Student: The target is a carboxypeptidase regulatory-like domain-containing protein from Cytophagales.

Target sequence: MRGFAILLLVLNFSCVATQPQQGIKGQVFWISGNQLPGPDAVKSAHYGVQREVHIYELTTLQDVTMSSDGFFTDIKTRHITTITTKADGSFMIKLPSGDYSVFVKEAAGLYANLFNKNNAINPVAVKDGQYTWLPISIDYEAAY

Starting minibinder: QLEKEFKKAKKEIKELIKEMSKFNPALAEEFEKFLNEAEKAGDLKKLRKILRRLRRIFFRRVKQ

A model of the two together, with the target as the first chain:
């Protein structure tokens, strides 16, 4: 009976250790102020920032509650993982091939600002053997 | 003066929602709801937030 427990622990560790070289590489930026050329542009900001990046299965408008400011709650799709970026906003995460939605945690909730034609929110596709580049702009205090 | 700014923001929001409905009708419908809520409340601050959000969405779409 004692040899049973040791063997089971070893098997579990081996099954989850290997992941292919694929996923998301990106950078989170803070963007504020007037982003159009002109005299007010001197008050603008654009720099990499440390944030929590929340990765979900592909999420559409039907799967969430959206505020008028671009924040999301009550996300019905599965949460995959959360990663904290480096101080300059850079991050990398290994993921299976598939489609994901990416949110950034802010004081007011999870933020996203891109939609495709199918109403997917900050969609990103991970393909076999590749990293997808994803720049993320936290721009709810920017003017365009 | 505040009434003029309210009407101006509302007019621009309606124009942007109409343009959005050509490529993303479901998203346009959500912004109609936001506009209606802000109008009922008389909330100029919320209208300005809606307008900034719409401008951000259009700006990001052009850069894609």
């Amino acid at each position: 009976m004692r040899g049973f427990a040791i063997l089971l622990l070893v098997l579990n560790f081996s099954c989850v250790a290997t992941q292919p070289q694929q996923g998301i590489k990106g950078q989170v930026f803070w963007i504020s102020g007037n982003q159009l050329p002109g005299p007010d542009a001197v008050k603008s900001a654009h720099y990499g920032v440390q944030r929590e990046v929340h990765i979900y299965e592909l999420t559409t408008l039907q799967d969430v509650t959206m505020s008028s400011d671009g924040f999301f709650t009550d996300i019905k799709t599965r949460h995959i993982t959360t990663i904290t970026t480096k101080a300059d906003g850079s991050f990398m995460i290994k993921l299976p091939s598939g489609d994901y939605s990416v949110f950034v945690k802010e004081a007011a909730g999870l933020y996203a600002n891109l939609f495709n034609k199918n109403n997917a929110i900050n969609p990103v596709a991970v393909k076999d053997g590749q990293y997808t580049w994803l720049p993320i702009s936290i721009d709810y205090e920017a003017a365009y | 003066q505040l009434e003029k700014e309210f009407k101006k923001a509302k007019k621009e929001i309606k124009e942007l929602i109409k343009e959005m409905s050509k490529f993303n009708p479901a998203l346009a419908e959500e912004f109609e709801k936001f506009l209606n809520e802000a109008e009922k409340a008389g909330d100029l601050k919320k209208l300005r937030k809606i307008l900034r959000r719409l401008r951000r969405i259009f700006f990001r779409r052009v850069k894609q």

Every structure and outcome here is a computed prediction, with nothing measured in a lab.

Can a mutant with aspartate in place of the binder's Asn24 and glutamine in place of Glu30 out-bind the starting design?

Tutor: No, it is predicted to fall far short. Asn24, in a loop, hydrogen-bonds to the target's Asn119 and Asn116 backbone, while Glu30, in helix 2, rests on target Met66. Aspartate lacks asparagine's donor group, which may matter, but the mutant cannot be placed reliably and either change could be responsible.

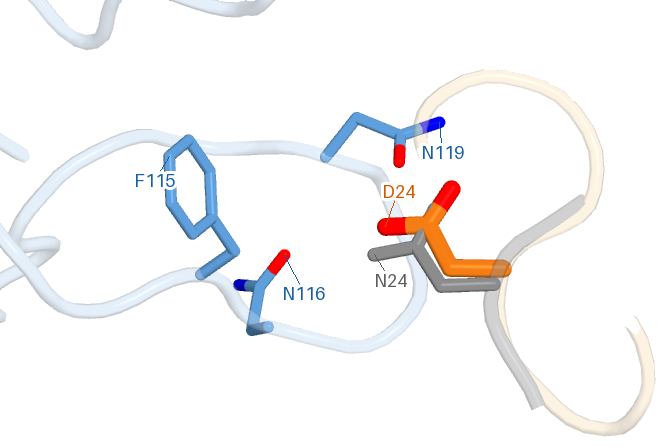
Aspartate in place of Asn24, overlaid on the earlier pose near Phe115, Asn116 and Asn119, with the old side chain gray, the new orange and target residues blue. In every panel, a dashed line is a polar contact in that particular model; a bond that most other predictions lack is treated as absent in the text.

Student: Is leucine in place of Phe34 an improvement?

Tutor: No, it is a large predicted step backward. Phe34, in helix 2, covers the target's Met66, Ser67 and Ser68. The mutant has no dependable placement, so I can only infer that this patch suits a broad, flat ring.

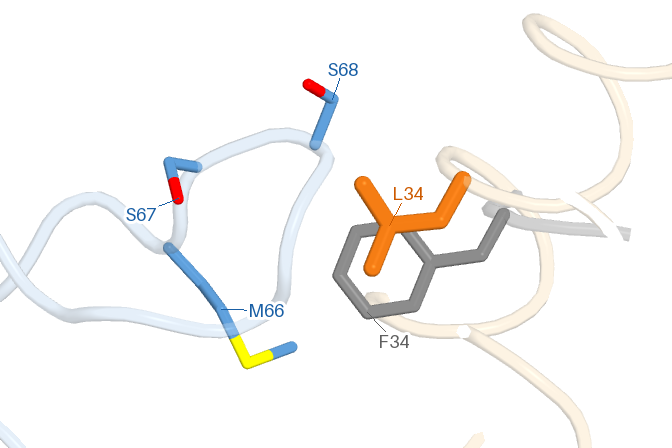
Leucine in place of Phe34, near target Met66, Ser67 and Ser68.

Student: How does histidine in place of Phe34 fare, with glutamine in place of Lys46?

Tutor: Worse in the prediction, again with an uncertain pose. Lys46, in helix 3, only grazes target Ser68, so the smaller, more polar ring at 34 is the likelier cause. The starting design remains the working design.

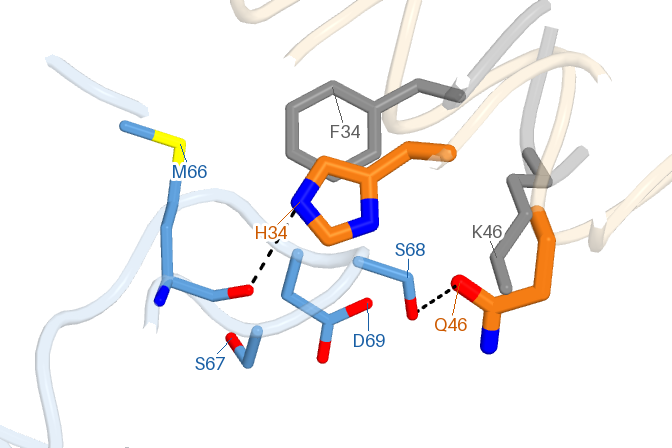
Histidine in place of Phe34 and glutamine in place of Lys46, near target Met66 to Asp69.

Student: Summarise the effect of phenylalanine in place of Leu27, histidine in place of Arg53 and tyrosine in place of Phe59.

Tutor: Predicted binding is about unaltered, so none is kept. The binder shifts, and position 27 in helix 2 trades the target's Leu61 and Phe115 for Val64 and Thr65. In helix 3, His53 bonds to the target backbone from Ser68 to Gly70 instead of at Ser67, while Tyr59 lets go of target Tyr144. Gains and losses may cancel.

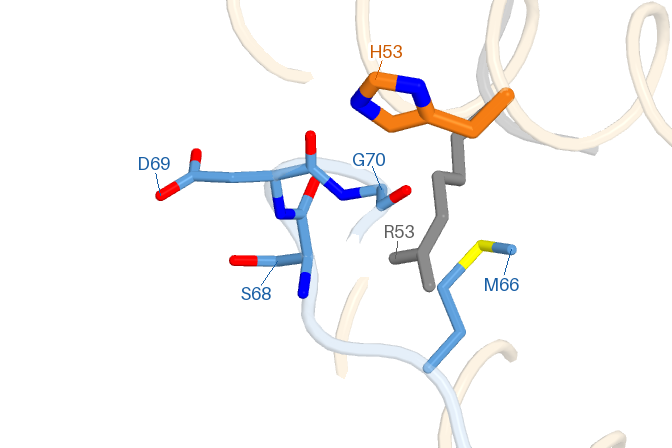
Histidine in place of Arg53 near target Met66, Ser68, Asp69 and Gly70, with the old binder overlaid on the new pose.

Student: Which binds more tightly, the working design or a mutant with lysine in place of Arg60?

Tutor: The mutant, by prediction, and it becomes the working design. From helix 3, lysine still lies against target Leu114, pairs with Asp139 and bonds to Tyr144, though the Ser137 bond goes. The binder's Arg53 gains a backbone bond to Ser68, while its Lys49 loses a salt bridge. These exchanges don't clearly explain the gain.

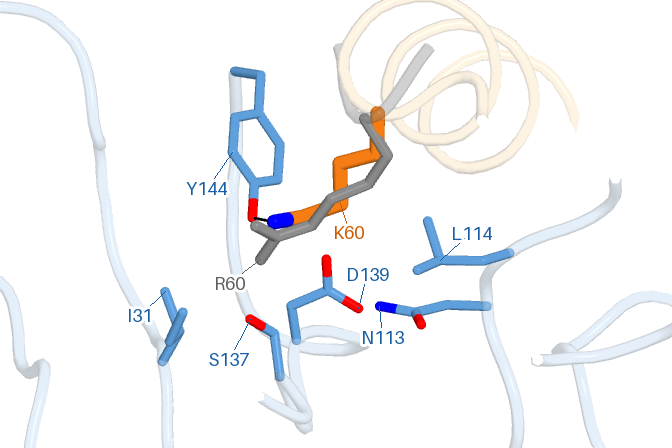
Lysine in place of Arg60, near target Leu114, Ser137, Asp139 and Tyr144.

Student: Can histidine in place of Arg53, alone, out-bind that?

Tutor: No, it is predicted to fall short. The shorter side chain keeps to target Asp69 and Gly70, giving up Met66, Ser67 and Ser68. The binder shifts and its Asn24 loses the bonds to Asn116 and Asn119, which may add to the cost.

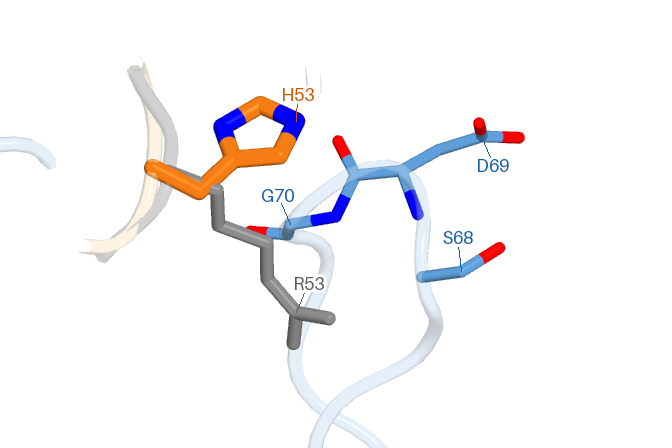
Histidine in place of Arg53 near target Ser68, Asp69 and Gly70, with the old binder overlaid on the new pose.

Student: Is it an improvement to put leucine in place of Phe23, threonine in place of Glu30 and tyrosine in place of Phe59?

Tutor: No, it is a big computed step backward, with no trustworthy pose. Before, Phe23 in helix 1 just brushes target Lys117, Glu30 meets Met66 and Phe59 meets Tyr144. Threonine tends to weaken helices, but no single change can be blamed.

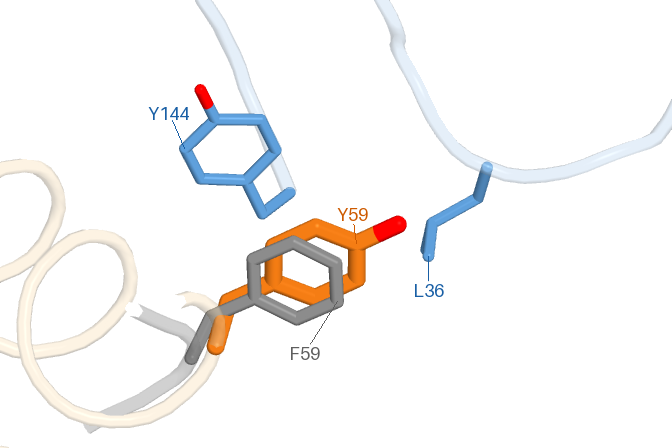
Tyrosine in place of Phe59, near target Leu36 and Tyr144.

Student: How does a mutant fare with leucine in place of Ala26, isoleucine in place of Leu27 and leucine in place of Phe59?

Tutor: Far worse, as modelled. Leu26, in helix 2, presses against target Asn119, but Ile27 loses Met66 and Leu59 loses Tyr144. The binder's Arg53 also gives up its backbone bonds to Ser67 and Ser68, so the losses seem to outweigh the gain.

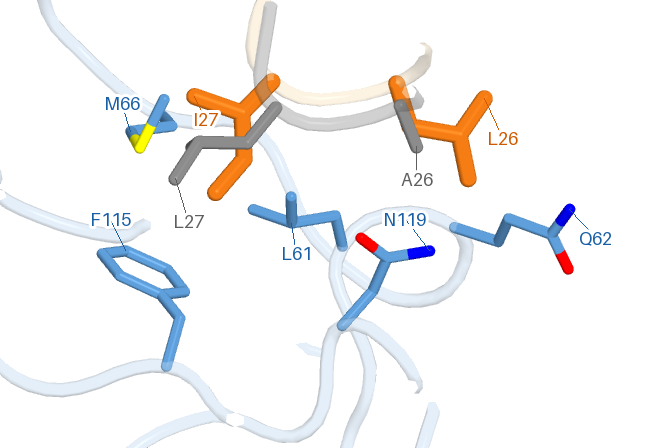
Isoleucine in place of Leu27 and leucine in place of Ala26, near target Leu61, Met66, Phe115 and Asn119.

Student: Summarise the effect of methionine in place of Glu30, threonine in place of Ile50 and histidine in place of Arg53.

Tutor: Predicted binding is enhanced, and all three carry forward. Met30 reaches the target's hydrophobic Leu61 as well as Met66, while position 50 in helix 3 still only skims Ser68. His53 now keeps Met66 and bonds to the Ser68 and Gly70 backbone. The binder's Lys49 regains its salt bridge to Asp69, and its Arg52 bonds to the Ala142 backbone. Since histidine alone did worse, its value appears to depend on the accompanying changes.

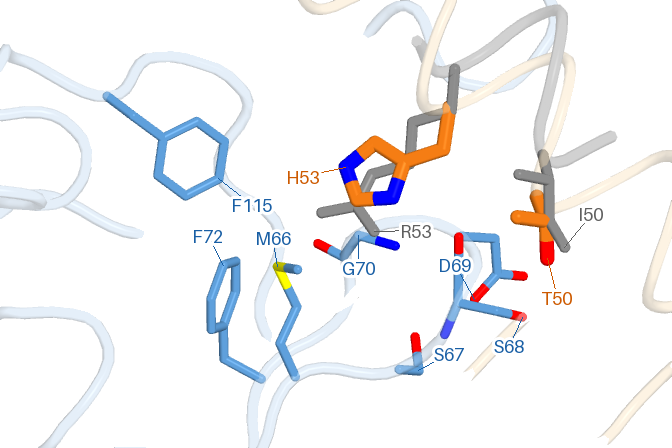
Histidine in place of Arg53 and threonine in place of Ile50, near target Met66 to Gly70 and Phe115.

Student: Which binds more tightly, this working design or one with leucine in place of Lys46 and arginine in place of Lys60?

Tutor: Neither; they look equivalent in the prediction, so both lysines stay. Leu46 eases away from target Ser68, while Arg60 keeps the Asp139 salt bridge and adds bonds to Ser137 and Tyr144. Extra hydrogen bonds need not make a better design.

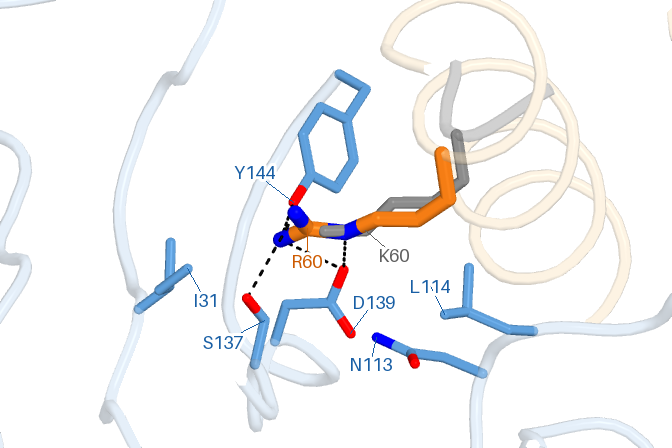
Arginine in place of Lys60, near target Leu114, Ser137, Asp139 and Tyr144.

Student: Can tyrosine in place of both Asn24 and Ile57 out-bind the working design?

Tutor: No, it is expected to fall far short. Tyr24 leans on target Asn116 and Lys117 but forfeits the Asn119 bond. Position 57, in helix 3, still meets Phe115, while the binder's His53 loses its Gly70 bond. Either ring may be too bulky.

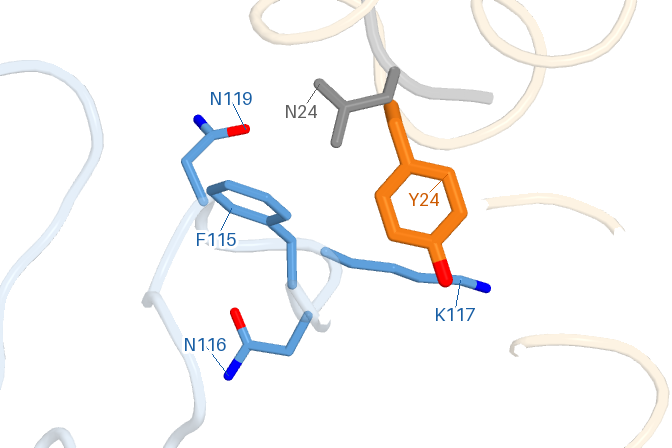
Tyrosine in place of Asn24, near target Phe115, Asn116, Lys117 and Asn119.

Student: Is lysine in place of Met30, with arginine in place of Val62, an improvement?

Tutor: Yes, a predicted improvement, and both are kept. The contacts don't explain it: Lys30 touches target Leu61 and Met66 less than methionine does, and position 62 in helix 3 has no lasting target contact either way. Added positive charge might suit the target's acidic residues, but that is conjecture.

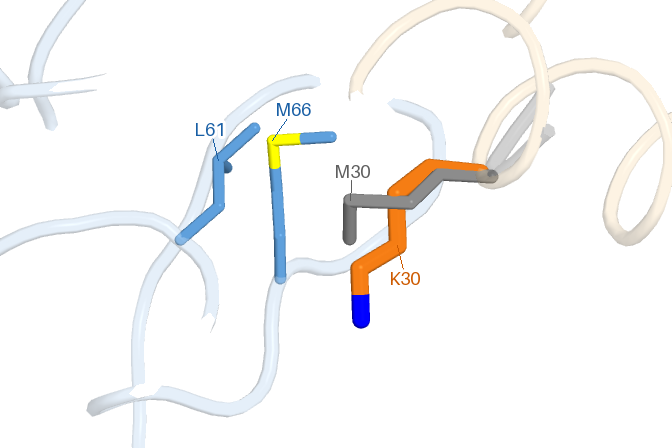
Lysine in place of Met30, near target Leu61 and Met66.

Student: How does methionine in place of Ile13 fare, with tyrosine in place of both Phe34 and Phe59?

Tutor: Far worse, by prediction. Position 13, in helix 1, stays off the target. Both tyrosines keep the old contacts, and Tyr34 adds a bond to the target's Met66 backbone. However, the binder's Lys46 loses Ser68 and its Arg52 loses Ala142, perhaps reflecting a poorer overall fit.

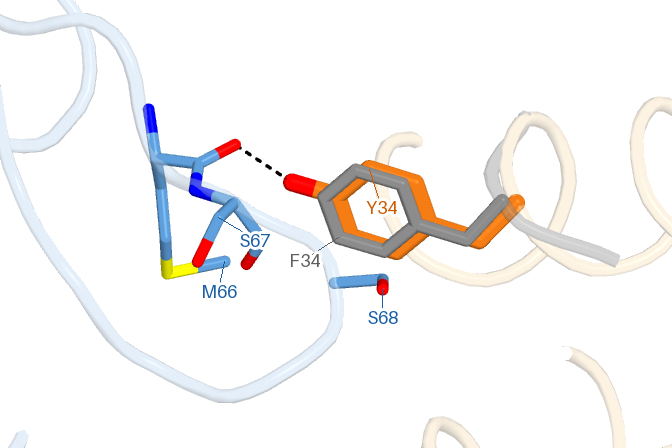
Tyrosine in place of Phe34, near target Met66, Ser67 and Ser68.

Student: Summarise the effect of methionine in place of Lys49.

Tutor: Predicted binding is greatly reduced. Methionine still lies against target Asp69 from helix 3 but cannot form the salt bridge. Contacts gained elsewhere don't compensate, which suggests that the charge matters here.

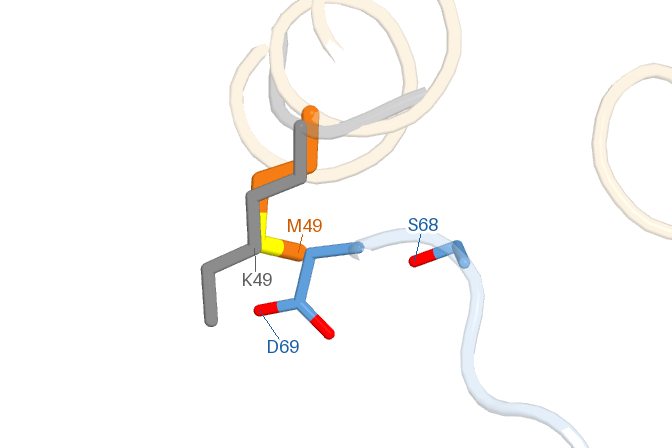
Methionine in place of Lys49, near target Ser68 and Asp69.

Student: Which binds more tightly, the working design or a mutant with tyrosine in place of His53?

Tutor: Neither, as computed, so histidine stays. Tyrosine gives up target Met66 and the Ser68 and Gly70 backbone bonds, but reaches Asn113, Phe115 and the Ala112 backbone. It looks like an even trade.

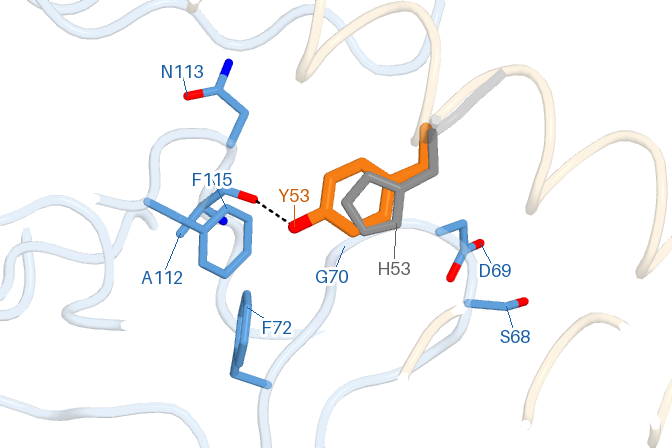
Tyrosine in place of His53, near target Ser68 to Gly70, Ala112, Asn113 and Phe115.

Student: Can tyrosine in place of Phe34, with phenylalanine in place of Arg61, out-bind the working design?

Tutor: No, it is predicted to fall short. Binder position 61, in helix 3, has no stable target contact before or after. Tyr34 again bonds to the target's Met66 backbone, and the binder's Lys46 again loses Ser68. The repetition casts suspicion on the hydroxyl, though tyrosine is never tested alone here.

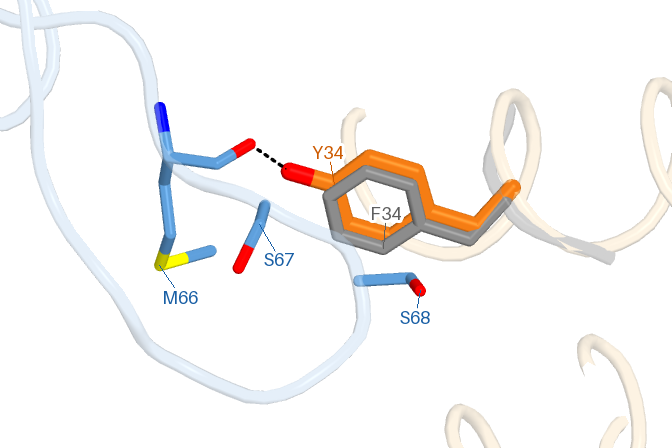
Tyrosine in place of Phe34, beside target Met66, Ser67 and Ser68.

Student: Which design is best overall?

Tutor: The working design, with Lys30, Thr50, His53, Lys60 and Arg62. Its modelled interface is confident, and it is predicted to bind far better than the start.

Final sequence: QLEKEFKKAKKEIKELIKEMSKFNPALAEKFEKFLNEAEKAGDLKKLRKTLRHLRRIFFKRRKQ

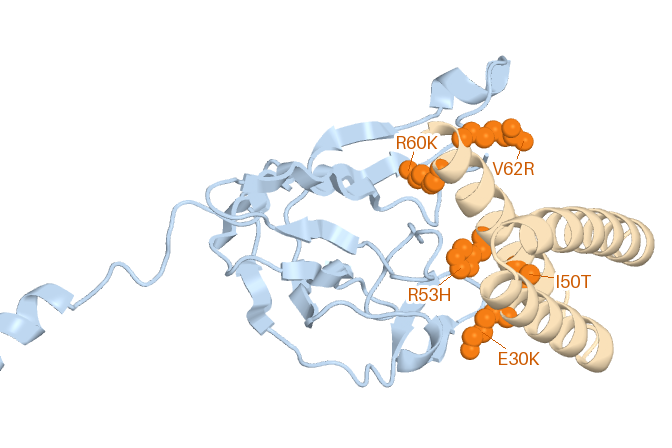
The final complex, with the target pale blue, the binder pale orange and side chains that differ from the start as orange spheres.

Student: What does this target want from a binder?

Tutor: The predictions favor positive side chains on helix 3 facing its aspartates: Lys49 for Asp69, and Arg56 and Lys60 for Asp139. They favor hydrophobic cover, with the binder's Phe34 over Met66 to Ser68, Leu27 against Leu61 and Phe115, Ile57 against Phe115, and Phe59 against Tyr144. Hydrogen bonds complete the interface, from the binder's Asn24 to Asn119, Arg52 to the Tyr140 to Ala142 backbone, and His53 to the Ser68 and Gly70 backbone, although tyrosine serves equally at 53.

The clearest things to avoid are removing the charge at 49 and replacing the ring at 34 with leucine. The predictions also lean against polar rings at 34 and against replacing Asn24, though those changes only appear in combinations.